The binder covered a helix and an adjoining loop on the DUF7661 domain-containing protein from Pseudomonadota. Tryptophan, tyrosine and leucine formed a nonpolar patch there, with a threonine at one end and acidic residues and a histidine toward the other. All structures and binding effects here were computed, and none was measured.

Target sequence: MQTYRFNVYGHIVVAERHGSGWRAFLPDNDGKRRPADFVIPDWVTEDGLAQYLEDLFHENATPRNGDVTPLD

Starting binder sequence: SPEEEAEKVRRIKPLLLEGVEKMKGLSPDYKAKFVRKIREAKTVEQLRRIATVMEIKKAPSPEFDELIERAYAIVAQ

Backbone model:
Amino acid sequence: MQTYRFNVYGHIVVAERHGSGWRAFLPDNDGKRRPADFVIPDWVTEDGLAQYLEDLFHENATPRNGDVTPLD
Amino acid sequence: SPEEEAEKVRRIKPLLLEGVEKMKGLSPDYKAKFVRKIREAKTVEQLRRIATVMEIKKAPSPEFDELIERAYAIVAQ
Repeated sequence: MQTYRFNVYGHIVVAERHGSGWRAFLPDNDGKRRPADFVIPDWVTEDGLAQYLEDLFHENATPRNGDVTPLD
Repeated sequence: SPEEEAEKVRRIKPLLLEGVEKMKGLSPDYKAKFVRKIREAKTVEQLRRIATVMEIKKAPSPEFDELIERAYAIVAQ
């Protein structure tokens, strides 16, 4: 139901609220998605997702893609 | 209360700033980002997010682990 998509330095990350927790996904080749290899703690709020992902993936930032932005 | 949160923020920041100094294997730019975010934080939740990312990105260090555990203890108060 509650799904949030972000542009994380040129890569799409999907976060879904599942009960009291989060599930994170990355797009796969054929339009399917795969579980991410990182965890979003359950206490991170919707409003904190972008900042969390920005901090977590800071080393992936480039001059062209310097921010984490919501896609929806 | 706002006063209690402000007091926690004041107590957590020095622990995390010292924690950044103990982090190994990160670029100077990444460490500078943590310092800026810690100094700009106004809430315990903001500091908790920063601390969690630091813990994920750290190289092993007993000094760092002790500082983070002290910060988490204040978060939980």

The binder's third helix lay along the nonpolar patch, while its second helix met the acidic end. Each step made one mutation in the working design, the best variant up to that point.

With tryptophan in place of Arg48, on the third helix, the design was predicted to bind worse. Arginine had rested against the target's Trp43. The variant could not be placed reliably on the target, so the cause remained uncertain, and Arg48 stayed.

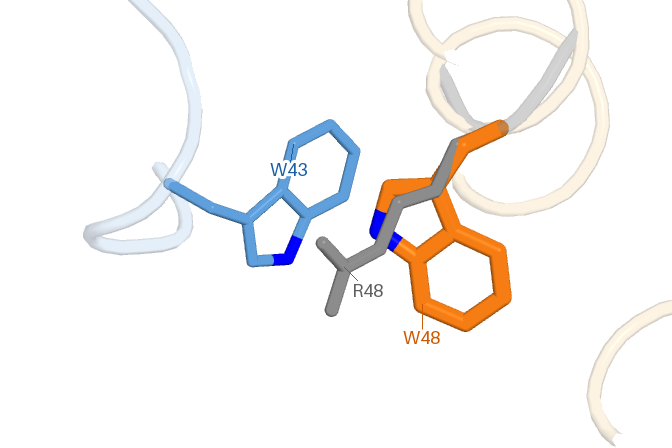
Tryptophan (orange) in place of Arg48 (gray), overlaid on the earlier design's pose, with the target's Trp43 in blue. Only one of the repeated predictions is pictured each time, with dashes for its possible hydrogen bonds; the discussion ignores those that don't recur across predictions.

Isoleucine in place of Arg49 made a far better predicted binder. Arginine had touched the target's Trp43 and Gly48; isoleucine kept both and also reached Val44, Gln51 and Tyr52. A compact hydrocarbon probably suited this largely nonpolar site better than a long, charged chain. Nearby, the binder's Glu45 gained packing against target Thr45 and a hydrogen bond to its backbone, while target Gln51 exchanged a hydrogen bond with binder Lys37 for one with the backbone of binder Gln46. Ile49 entered the working design.

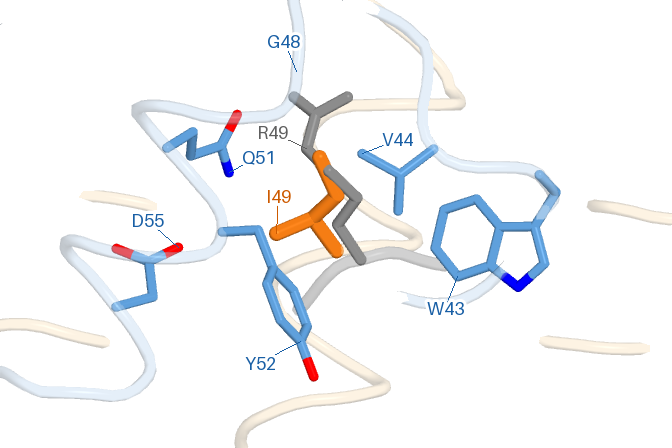
Isoleucine in place of Arg49, with target Trp43, Val44, Gly48, Gln51, Tyr52 and Asp55.

Histidine in place of Arg48 left predicted binding about the same. Its ring lay against target Trp43 as arginine had, suggesting that either flat, polar group could cover the indole. The mutation was not kept.

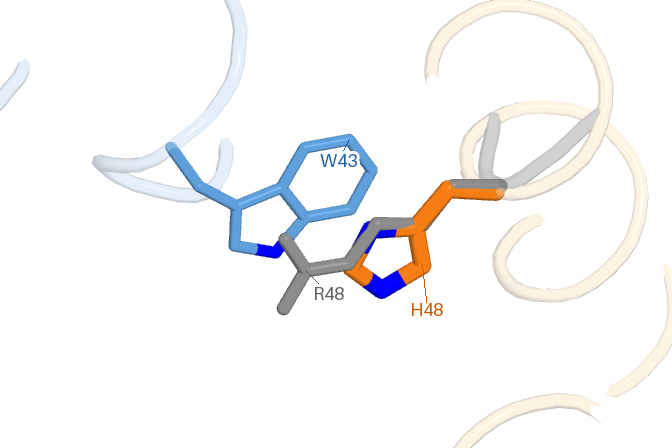
Histidine in place of Arg48, beside target Trp43.

Isoleucine in place of Arg48 was computed to be strongly unfavorable. It too touched target Trp43, so the contacts alone did not explain the loss. A short, branched side chain may have covered the ring less well than arginine or histidine.

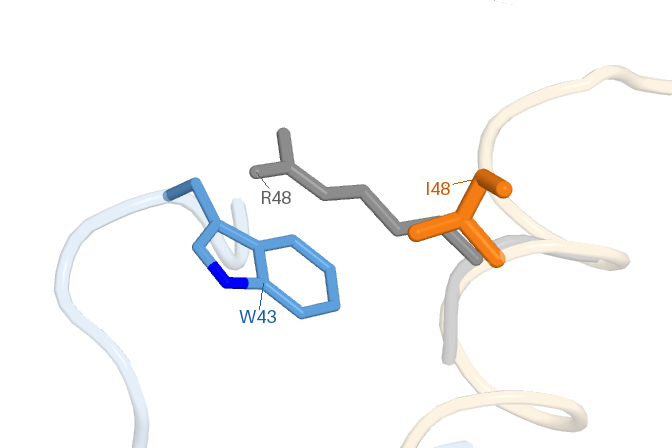
Isoleucine in place of Arg48, beside target Trp43.

The next step, methionine in place of Val53, gave a far poorer predicted binder. From the third helix, valine had nestled among the target's Tyr52, Asp55 and Leu56. No dependable binding arrangement emerged for the variant, perhaps because the site was closely fitted to valine's shape.

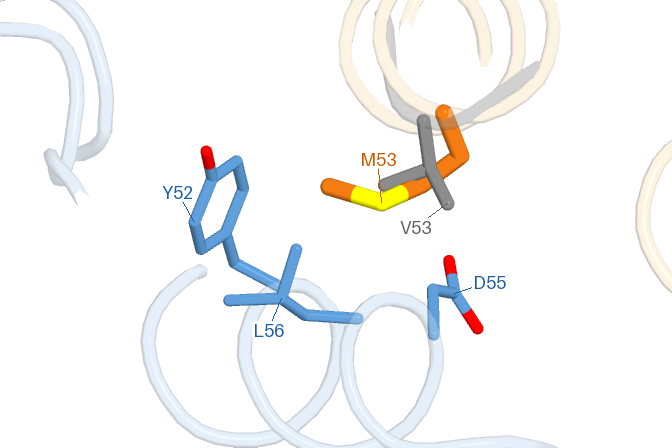
Methionine in place of Val53, with target Tyr52, Asp55 and Leu56.

With valine in place of Glu45, the design was predicted to bind worse. Near the start of the third helix, glutamate had leaned on target Thr45 and hydrogen-bonded to both its side chain and its backbone. Valine's side chain could form neither bond and made no lasting contact with the target.

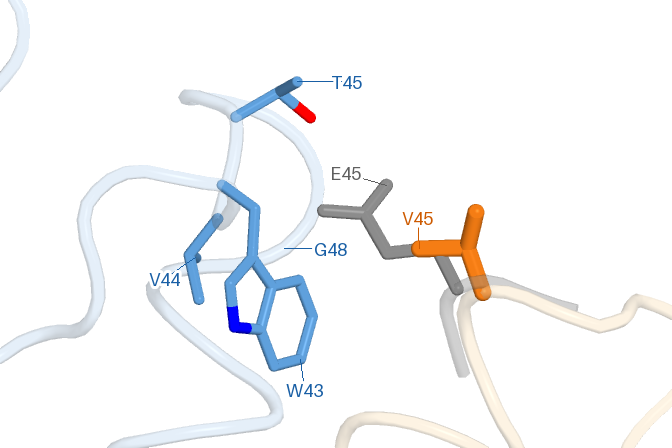
Valine in place of Glu45, with target Trp43, Val44, Thr45 and Gly48.

Valine in place of Ile49 was computed to be highly unfavorable. Isoleucine had spanned the target's loop and helix, from Trp43 to Tyr52, whereas the variant's position on the target was uncertain. Although only one carbon smaller, valine may have left that space underfilled. Ile49 remained.

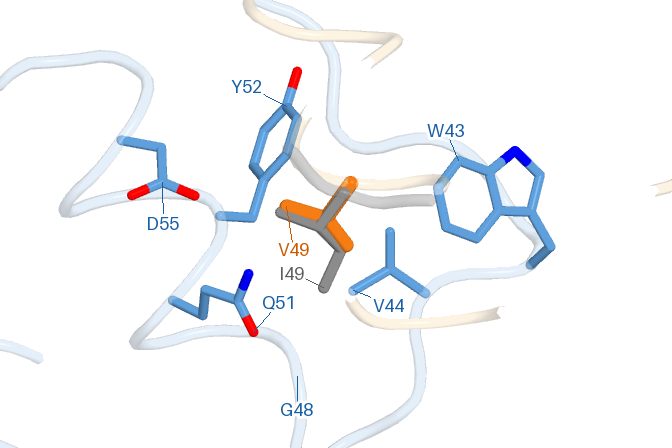
Valine in place of Ile49, among target Trp43, Val44, Gly48, Gln51, Tyr52 and Asp55.

Leucine in place of Tyr30, on the second helix, produced a better predicted binder. Tyrosine had hydrogen-bonded to the backbone of target Asp55 and lain against His58 and Glu59. Leucine touched only His58, and the binder's Lys33 lost its hydrogen bond to that histidine. These losses did not account for the gain, though they suggested that the tyrosine's hydrogen bond was dispensable. Leu30 joined Ile49 in the working design.

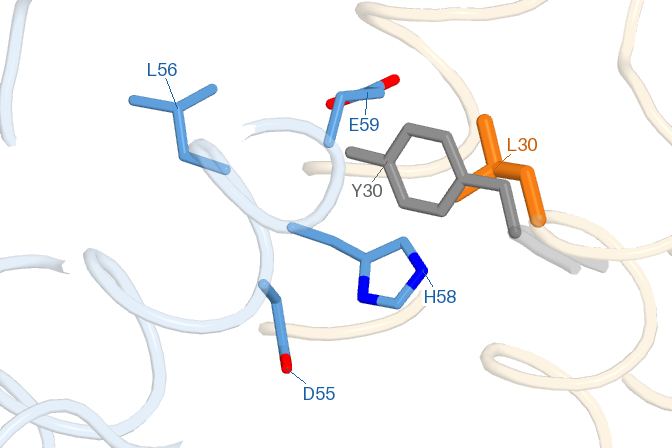
Leucine in place of Tyr30, with target Asp55, Leu56, His58 and Glu59.

Valine in place of Ile50 was computed to be roughly neutral. Both side chains only grazed the target's Gln51 and Asp55, which probably explained why a trim so costly at neighboring position 49 was tolerated here. The working design kept Ile50.

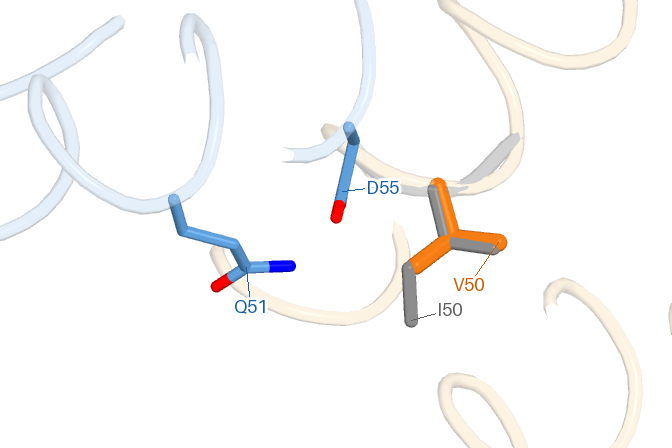
Valine in place of Ile50, near target Gln51 and Asp55.

With asparagine in place of Val53, the design was predicted to bind far worse. Valine's contacts with target Tyr52, Asp55 and Leu56 gave way to a complex too uncertain to interpret. Asparagine was close in size, but burying its amide against aromatic and aliphatic groups would likely have cost hydrogen bonds to water without replacing them.

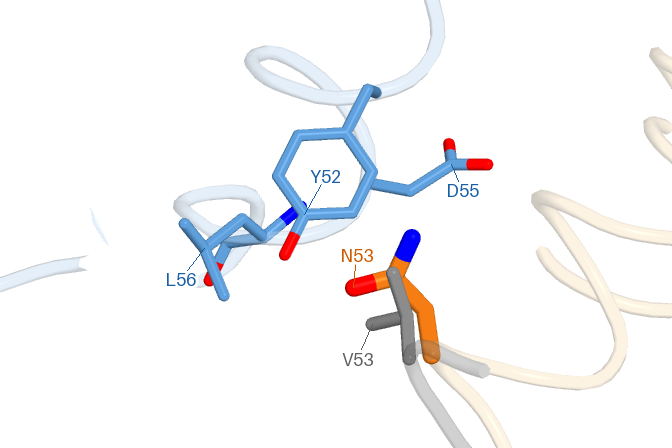
Asparagine in place of Val53, with target Tyr52, Asp55 and Leu56.

Glutamine in place of Glu45 yielded a poorer predicted binder. It still touched target Thr45 and hydrogen-bonded to its side chain, but the bond to the backbone was gone. Glutamate offered two accepting oxygens and glutamine only one, a plausible reason for the difference.

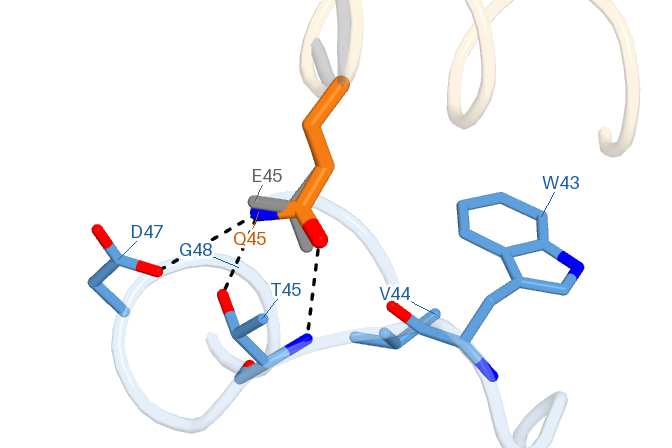
Glutamine in place of Glu45, with target Trp43, Val44, Thr45, Asp47 and Gly48.

Arginine in place of Glu45 was computed to be very unfavorable. It formed a salt bridge with target Asp47 and a hydrogen bond to Thr45, but lost glutamate's backbone bond and packing at that threonine. The new charge pair apparently could not make up for them, and Glu45 was retained.

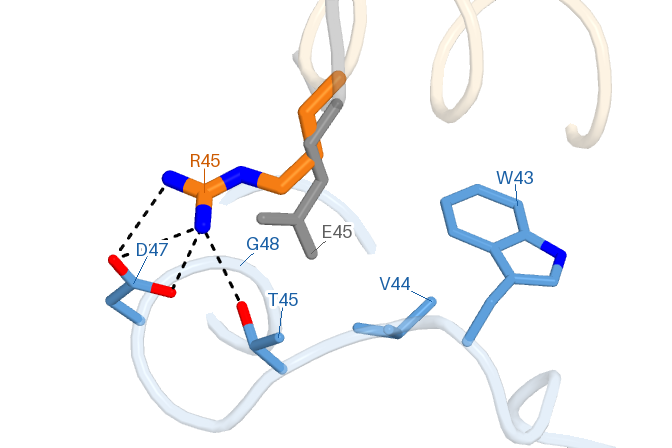
Arginine in place of Glu45, with target Trp43, Val44, Thr45, Asp47 and Gly48.

Serine in place of Val53 made a much poorer predicted binder. Where valine had fitted against target Tyr52, Asp55 and Leu56, the variant gave no trustworthy placement. Serine was probably too small and polar; together with methionine and asparagine, it suggested that both shape and nonpolar character mattered here.

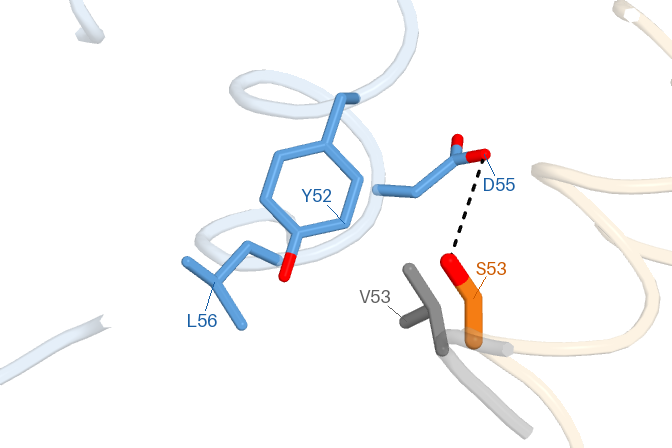
Serine in place of Val53, with target Tyr52, Asp55 and Leu56.

With tyrosine in place of Lys33, on the second helix, the design was predicted to bind better. Lysine had made hydrogen bonds and a salt bridge in the starting complex, but by this step it only rested on target His58. Tyrosine lay against both His58 and Asp55 and hydrogen-bonded to the aspartate, while the binder's Leu30 gained contact with target Glu59. A broad ring tipped with a hydroxyl seemed well suited to this partly polar surface. Tyr33 was carried forward.

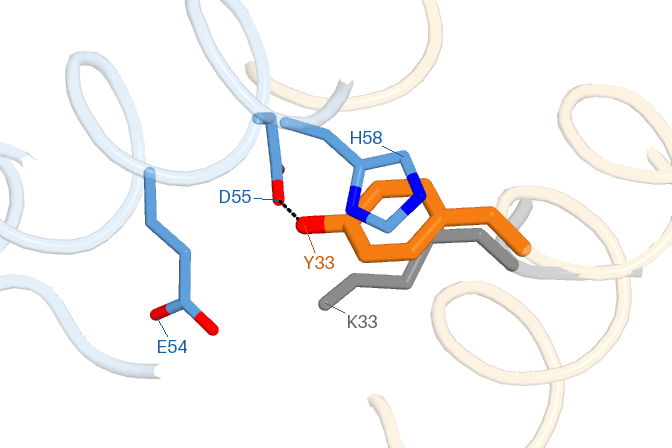
Tyrosine in place of Lys33, with target Glu54, Asp55 and His58.

Serine in place of Tyr33 was computed to be unfavorable. It still touched target His58 but lost both the packing and the hydrogen bond at Asp55. The binder's Leu30 shifted from target Glu59 to His58, and binder Lys37 settled against Asp55. A hydroxyl without the ring's reach appeared insufficient, so Tyr33 stayed.

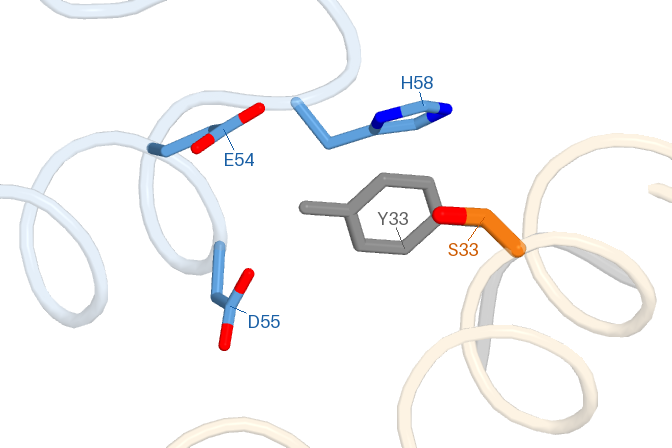
Serine in place of Tyr33, with target Glu54, Asp55 and His58.

Proline in place of Leu30 made little difference to predicted binding. Leucine's contact with target Glu59 disappeared and proline only brushed His58, but the binder's Phe34 and Lys57 both came to rest on that histidine, possibly compensating. The mutation was not adopted.

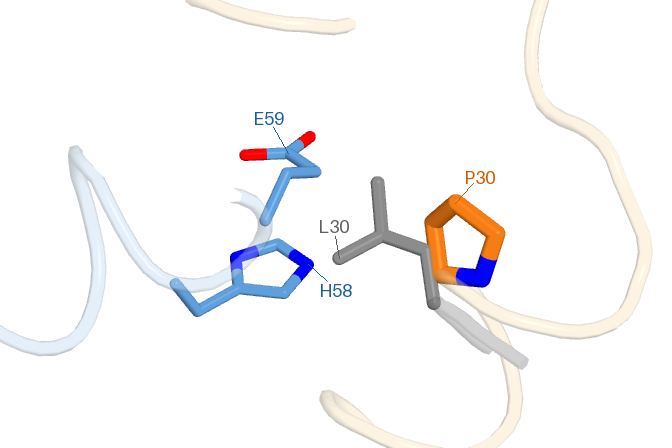
Proline in place of Leu30, near target His58 and Glu59.

The best design overall carried leucine in place of Tyr30, tyrosine in place of Lys33 and isoleucine in place of Arg49. It was predicted to bind far better than the starting design, and its interface was modelled with confidence.

Final binder sequence: SPEEEAEKVRRIKPLLLEGVEKMKGLSPDLKAYFVRKIREAKTVEQLRIIATVMEIKKAPSPEFDELIERAYAIVAQ

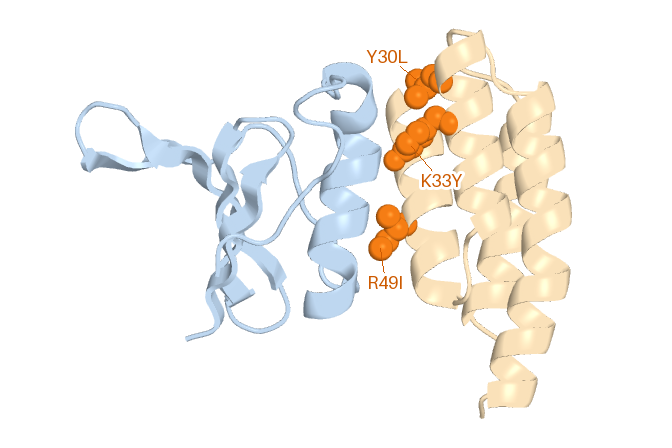
The whole final complex, with the target in pale blue, the binder in pale orange and the side chains of binder Leu30, Tyr33 and Ile49 as orange spheres.

The predictions favored a closely fitted nonpolar core on the binder's third helix: isoleucine at 49 against target Trp43, Gly48, Gln51 and Tyr52, and valine at 53 against target Tyr52, Asp55 and Leu56. Around that core they favored glutamate at 45 to hold the side chain and backbone of target Thr45, arginine or histidine at 48 beside target Trp43, and tyrosine at 33 across target Asp55 and His58. Binder positions 30 and 50 were more forgiving, accepting leucine or proline and isoleucine or valine, respectively. Binder Lys37 and Lys57 paired with the target's acidic residues and Ile56 touched target Leu56, though no step tested their importance.

The predictions argued against arginine or the shorter valine at binder position 49, longer or polar side chains at 53, and tryptophan or isoleucine at 48. They also disfavored tyrosine at 30, lysine or serine at 33, and replacements at 45 that gave up the hydrogen bond to the target's backbone, even in exchange for a salt bridge.